Q: The target is a putative secreted protein from Rhodobacterales.

Target sequence: MSDNLTRRHALALTLAAPLVLRLSPAGATPETMRLAIEEFTRGAPVEQAAEGAIELKIPLLVENGNSVPLSVRVTSPMTPEDHVEEVAIFNEVNPLPDTVRFRFTPRSGTARADTRIRLNGTQRVHAVARLSDGRHIETYVHVTVTAPACREV

Starting minibinder sequence: EEEFESPEELYERLEELAEKGKYKEFAKLMVEQFGVEIEVKEEIDGEQETTIEPFAEFPDGRTLRLKVRYIYKDGEPVDVKILKKEIV

The two are predicted to dock like this:
């Protein structure tokens, strides 16, 4: 026979769960990245982008992970009926799995952005695009980093 | 929401906002006119640099194409610069 938890016990369990997450020393992992992608897509399926549908350009070999150029472009007519709504960049080993998001409308003309990101080590960098028809497509690039971003050159 | 009849009018307004350090207003106008919005999640050394190259069509058949660099800090634009402007 189990007793229901008191409010004190319930509060302790709640605090323990958030404290465990907050005290985890590891930043992003493939698992936390997967959860971040699920949050972005609200649990919708993510399809592998067809060749040329997402152009994700990052140097494949990076000597300094502190500030790495990244270019993303999603092929789309960018009409009211057929456009890219949002593109999100995710990573596997940085302090946070979320990096940056770009929202677009048909007025944008082109779903393209250039940015700089931090890479804390060799990893896959993912781009996930939400399309106007509700689909999500993704691609990734595997980047080798010889001097990880730890605020060091 | 402000409407612009010509690409020159919009460009001049954006340049004025950038020159006067009105970066939040600049970013808001870019969202309104080009539909491009940036949400920074992770910064590099407390800042995030992003460049976009949007374009917008006008009733006179011309297109304004820009290359714009944003610097974000604490989720807010703290600098903007129009690197390139083209009216076609």
């Amino acid at each position: 026979m189990s007793d229901n938890l008191t409010r004190r016990h319930a509060l302790a369990l709640t605090l323990a769960a958030p404290l465990v997450l907050r005290l985890s020393p590891a930043g992003a992992t493939p698992e936390t990245m997967r959860l971040a992608i699920e949050e972005f897509t609200r649990g919708a399926p993510v399809e592998q982008a067809a060749e040329g549908a997402i152009e994700l350009k990052i140097p494949l070999l990076v000597e300094n992970g502190n500030s790495v150029p990244l270019s993303v472009r999603v092929t789309s007519p960018m009409t009211p009926e057929d456009h890219v709504e949002e593109v999100a960049i995710f990573n596997e080993v940085n302090p946070l799995p979320d990096t940056v998001r770009f929202r677009f409308t048909p007025r944008s003309g082109t779903a393209r952005a250039d940015t700089r990101i931090r890479l804390n080590g060799t990893q896959r960098v993912h781009a996930v695009a939400r399309l106007s028809d509700g689909r999500h497509i993704e691609t990734y690039v595997h980047v080798t980093v010889t001097a990880p971003a730890c605020r060091e050159v | 929401e402000e409407e612009f009849e010509s690409p020159e009018e919009l460009y001049e307004r954006l340049e004025e906002l950038a020159e006067k350090g009105k970066y939040k207003e600049f970013a808001k106008l870019m969202v309104e006119q080009f539909g491009v919005e940036i949400e920074v999640k992770e910064e590099i050394d407390g800042e995030q640099e992003t460049t976009i190259e949007p374009f917008a069509e006008f009733p006179d058949g011309r297109t304004l194409r820009l290359k714009v660099r944003y610097i974000y800090k604490d989720g807010e634009p703290v600098d903007v610069k129009i690197l390139k402007k083209e009216i076609v």

A: All structures and outcomes here are computed predictions, not experimental measurements.

Q: The first trial is G35K, in a binder loop. What happens?

A: The modelled interaction gets much weaker. Gly35 hydrogen-bonds through its backbone to the target's Thr105 and Ser108. Lysine lies against target Thr105 and Arg107 but makes neither bond, which suggests that a side chain disturbs this close backbone fit. The starting sequence remains the working design.

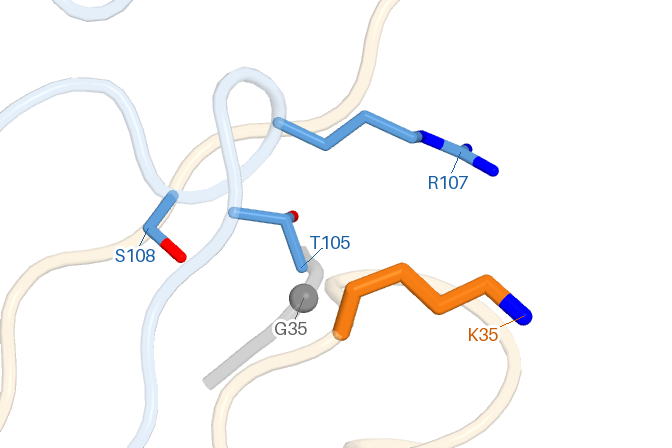
G35K beside target Thr105, Arg107 and Ser108, with the old residue in gray, the new in orange and the target's in blue. The close-ups each come from a single predicted structure, whose polar contacts are dashed; some don't hold up in repeat predictions, and the text doesn't count them.

Q: What about E39P, in the binder's first strand?

A: Predicted affinity is far lower. Glu39 pairs its backbone with target Arg101 and forms a salt bridge with Arg103. Proline, which has neither an amide hydrogen nor a charge, loses both and rests against target Val100 and Phe102. The binder's Lys41 and Glu42 also lose their backbone bonds to target Thr99, so the disruption appears to spread along the chain.

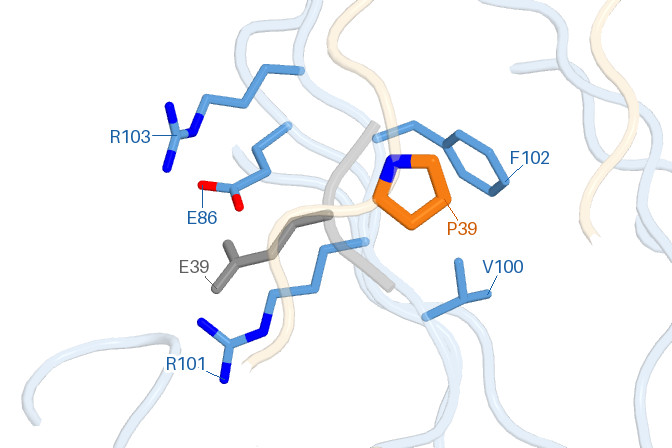
E39P with target Glu86 and Val100 through Arg103.

Q: How does F34E, in the binder's second helix, fare?

A: Predicted affinity is about the same, and Phe34 stays. Either residue hydrogen-bonds to target Ser108 through its backbone, which may be why such different side chains serve equally well.

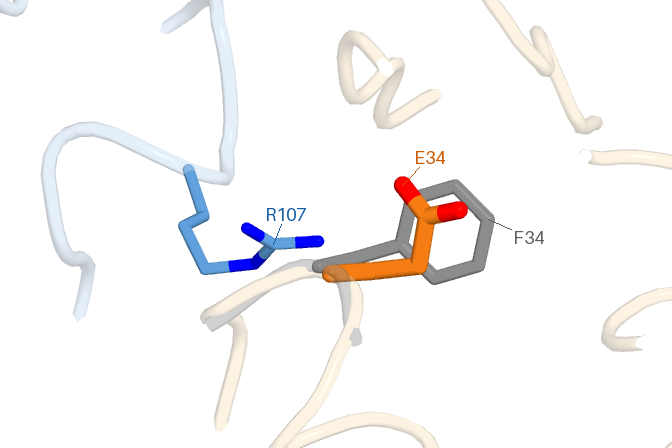
F34E near target Arg107.

Q: And G35W, back in the binder loop?

A: It is computed to be highly unfavorable. The prediction settles on no reliable placement for this binder, so what replaces glycine's bonds to target Thr105 and Ser108 is unknown. Plausibly the large ring has no room there.

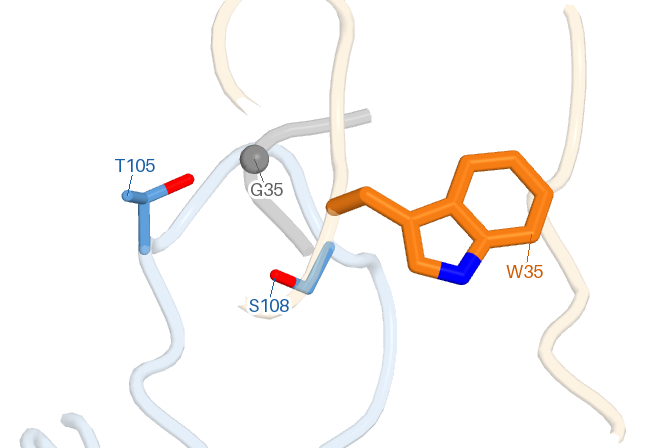
G35W with target Thr105 and Ser108.

Q: What does Q33R do in the binder's second helix?

A: The modelled interaction is essentially unchanged, and the change is not kept. Gln33 makes a backbone hydrogen bond to target Arg107, whereas arginine only grazes that residue. This particular bond seems dispensable.

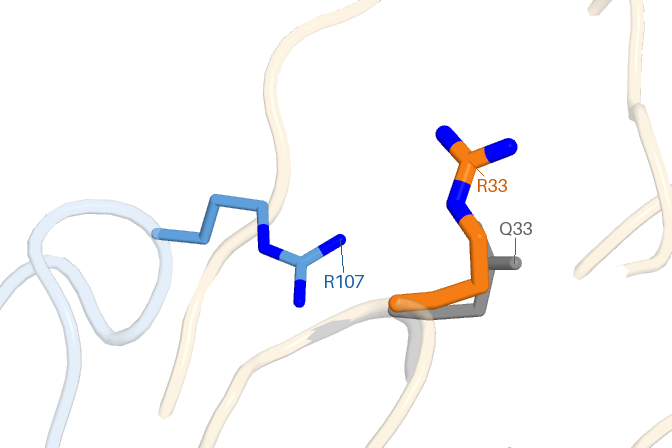
Q33R beside target Arg107.

Q: Next is E37D, in the binder's first strand. What is the result?

A: Predicted affinity is higher, and Asp37 enters the working design. Like glutamate, it has both a backbone pairing and a salt bridge with target Arg103. Being one carbon shorter, it may hold that charge pair with less flexibility to give up. That is only an inference, as the contacts show no clear gain: hydrogen bonds from binder Glu42, Glu49 and Thr50 to target Asn94, Arg116 and Thr115, respectively, disappear.

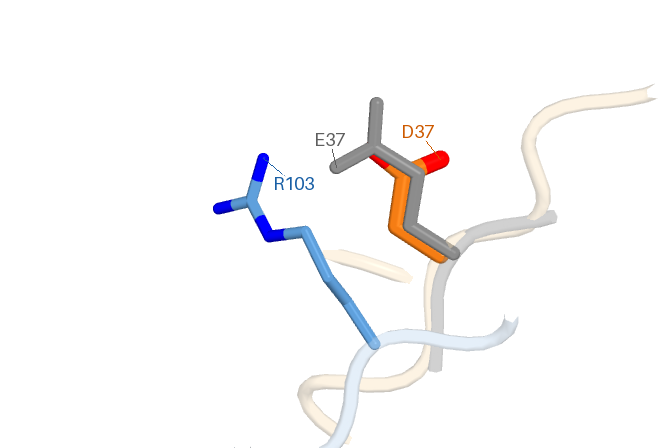
E37D beside target Arg103.

Q: What comes of the same swap in the binder's second strand, E49D?

A: The modelled interaction gets weaker, so Glu49 stays. Its backbone hydrogen-bonds to target Thr115, while aspartate only skims Asp114, Thr115 and Arg116. Binder Ile44 also loses contact with target Ser67. Binder Glu42 and Thr50 recover their hydrogen bonds, apparently without making up the difference.

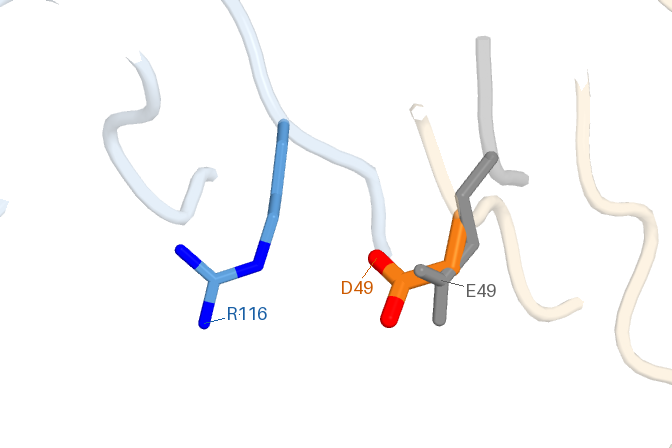
E49D near target Arg116.

Q: How about F34W, in the binder's second helix?

A: This change is computed to be unfavorable. Tryptophan keeps the backbone bonds to target Ser108 and adds one to Thr105. However, binder Gly35 loses its bonds to those same residues, and binder Val36 leaves target Phe104. Since glutamate is tolerated at position 34, the likely trouble is extra bulk displacing the neighboring loop.

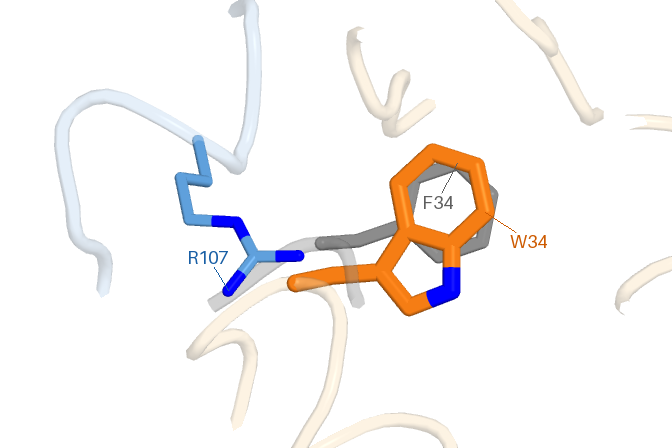
F34W near target Arg107.

Q: And I52R, in the binder's second strand?

A: Predicted affinity is lower. Ile52 has only glancing contact with target Arg112 and Ala113. Arginine reaches target Phe102, Phe104 and Ala113 and hydrogen-bonds to the backbone of Arg103. Meanwhile, binder Gly35 loses its bond to target Thr105, binder Val36 its contact with Phe104, and binder Glu53 its salt bridge with Arg112. The long side chain seems to win its contacts at the expense of more useful ones.

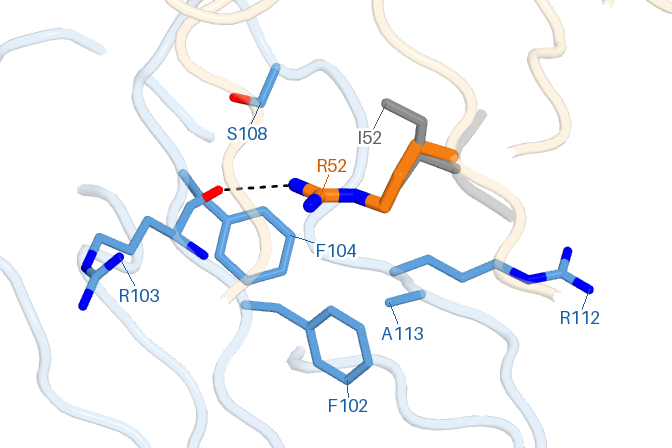
I52R with target Phe102, Arg103, Phe104, Ser108, Arg112 and Ala113.

Q: What does the binder loop make of G35T?

A: The modelled interaction becomes much weaker. Threonine touches and hydrogen-bonds to target Thr105 and keeps a bond to Ser108, but glycine's backbone-to-backbone pairing with Thr105 is gone. So is the pairing of binder Phe34 with Ser108, and binder Ile44 parts from target Ser67 and Arg116. With lysine, tryptophan and threonine all costly, the position probably needs glycine's small size or backbone freedom.

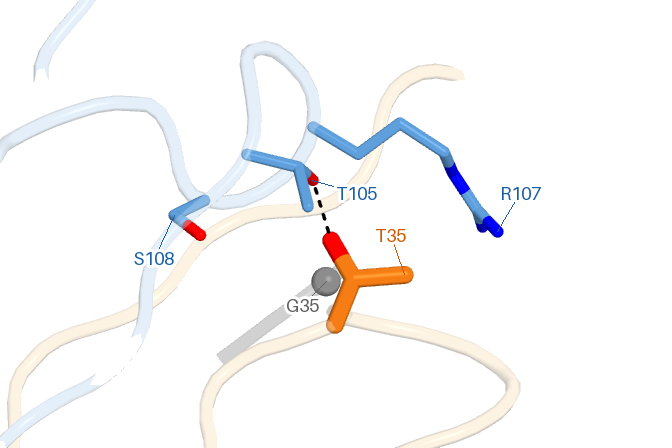
G35T with target Thr105, Arg107 and Ser108.

Q: What happens with T51I, in the binder's second strand?

A: It lowers predicted affinity. Both residues pair their backbone with target Asp114, so the contacts do not explain the result. A polar side chain may simply suit that charged neighbor better.

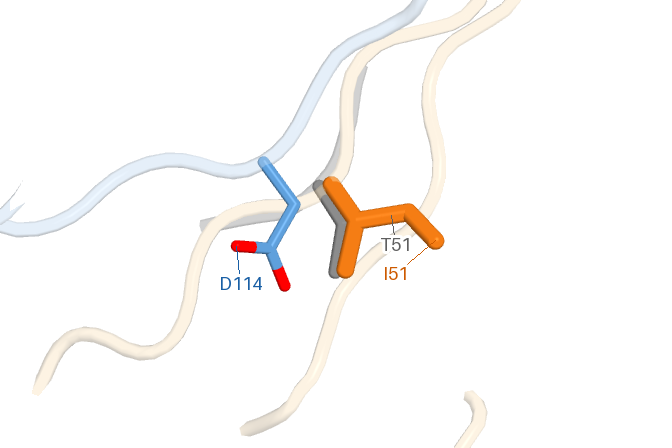
T51I beside target Asp114.

Q: And V36L, in the loop before the binder's first strand?

A: The change is computed to be strongly unfavorable. Val36 nestles against target Phe104 and Ser108, whereas leucine keeps only Phe104. Binder Phe55 also loses its backbone pairing with Ser108, though hydrogen bonds form elsewhere, to target Asn94, Thr115 and Arg116. Both side chains are hydrophobic, so size and branching probably decide the fit.

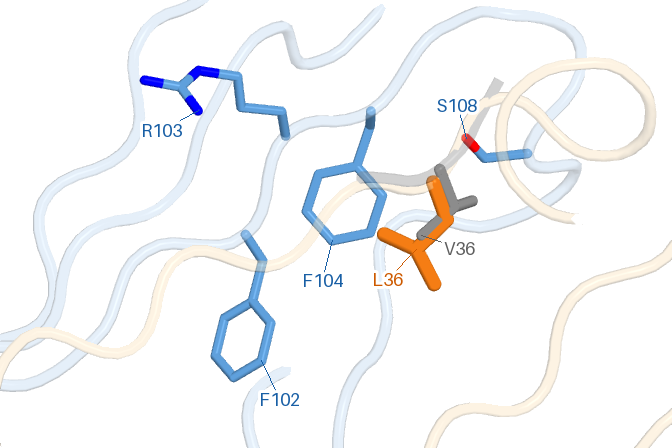
V36L with target Phe102, Arg103, Phe104 and Ser108.

Q: How does A56L, in the binder's third strand, turn out?

A: The modelled interaction gets stronger, and Leu56 joins Asp37 in the working design. Alanine has no consistent contact with the target, and leucine just brushes target Arg107. So light a touch hardly explains the gain; leucine might also steady this part of the binder.

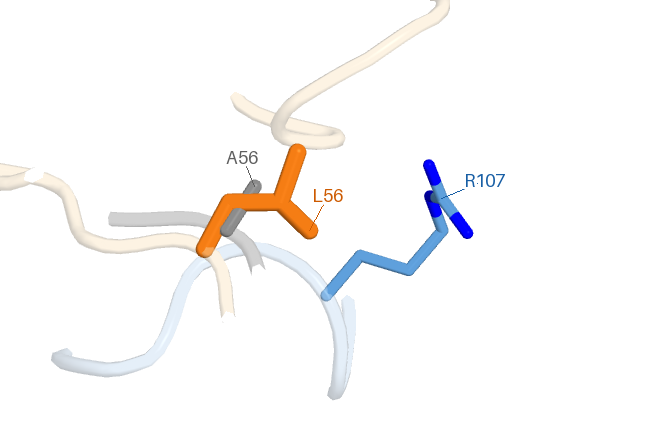
A56L near target Arg107.

Q: What about F55S, next door on that strand?

A: Predicted affinity holds about level, and the working design keeps Phe55. Serine preserves the backbone pairing with target Ser108 but gives up phenylalanine's contact with Gly109, while binder Glu53 gains a backbone hydrogen bond to target Thr110. The aromatic ring appears unnecessary.

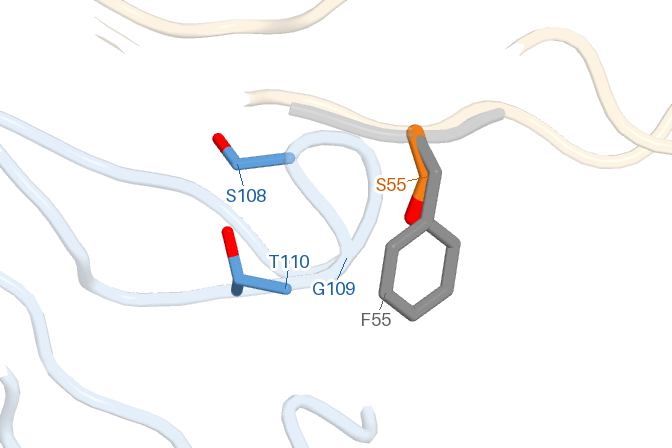
F55S with target Ser108, Gly109 and Thr110.

Q: What is the effect of V36E, in the binder loop?

A: Predicted affinity is much lower. Like leucine, glutamate stays against target Phe104 but loses Ser108. Farther off, binder Glu42 no longer rests on target Thr99, and binder Ile44 leaves target Asn66 and Ser67. A charge beside an aromatic ring may add a penalty, but both replacements point to a need for valine's compact shape.

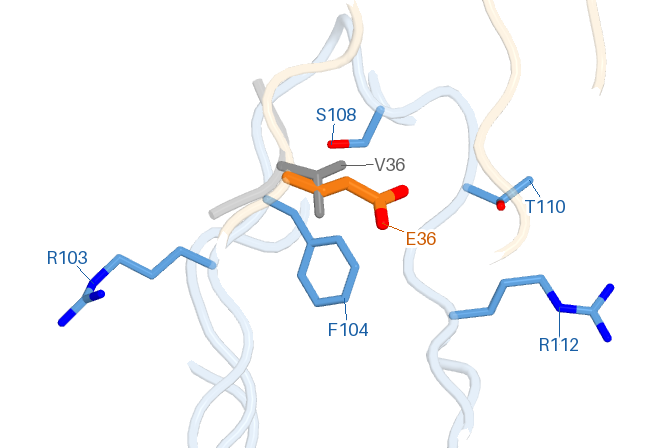
V36E with target Arg103, Phe104, Ser108, Thr110 and Arg112.

Q: And F55Q, in the binder's third strand?

A: It is computed to be favorable and is carried into the working design. Glutamine keeps the backbone pairing with target Ser108 and lies against Thr110 instead of Gly109. Binder Glu53 gains a salt bridge with target Arg73 and a backbone hydrogen bond to Thr110. Serine brings that hydrogen bond too, without benefit, so glutamine's own contact with Thr110 or the new salt bridge is the likelier cause.

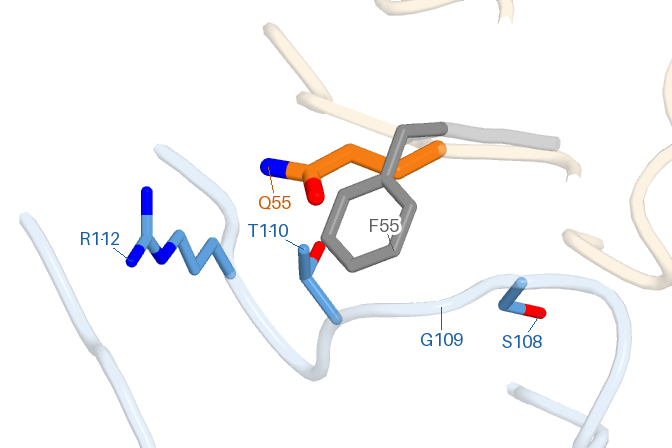
F55Q with target Ser108, Gly109, Thr110 and Arg112.

Q: Which design is best overall?

A: The one carrying E37D, F55Q and A56L. Its predicted affinity is far higher than that of the starting design, and its interface is modelled with confidence.

Final sequence: EEEFESPEELYERLEELAEKGKYKEFAKLMVEQFGVDIEVKEEIDGEQETTIEPQLEFPDGRTLRLKVRYIYKDGEPVDVKILKKEIV

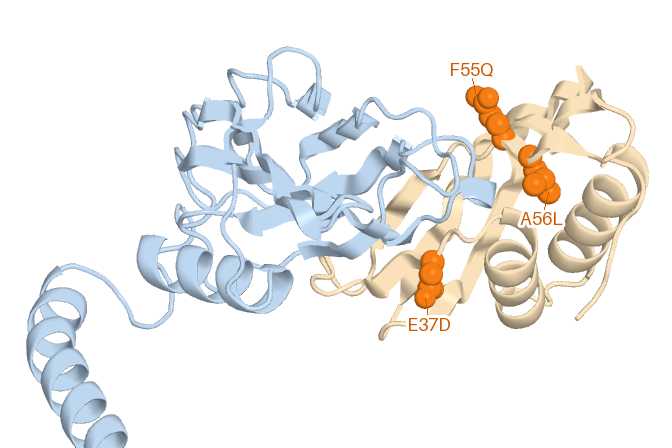
The whole final complex, with the target in pale blue, the binder in pale orange and the side chains from E37D, F55Q and A56L as orange spheres.

Q: What does this target want from a binder?

A: The predictions favor a binder that lays its backbone closely along the target's. Binder positions 37, 39, 41 and 42 pair with the target strand from Thr99 to Arg103, positions 34, 35 and 55 with target Thr105 and Ser108, and position 51 with target Asp114. Around that framework, binder Ile38 and Ile52 cover target Phe102, and binder Ile44 sits against a patch that includes target Ser67 and Ile117.

For binder side chains, the predictions most strongly favor glycine at 35 and valine at 36. They prefer aspartate at 37, facing target Arg103 alongside Glu39, with glutamate at 49, threonine at 51, glutamine at 55 and leucine at 56. Positions 33 and 34 allow some variation.

They disfavor a side chain at 35, a longer one at 36, proline at 39, and bulky replacements such as tryptophan at 34 or arginine at 52. In these models, extra contacts do not pay when they unsettle the binder's Gly35 and Val36 against target Phe104, Thr105 and Ser108.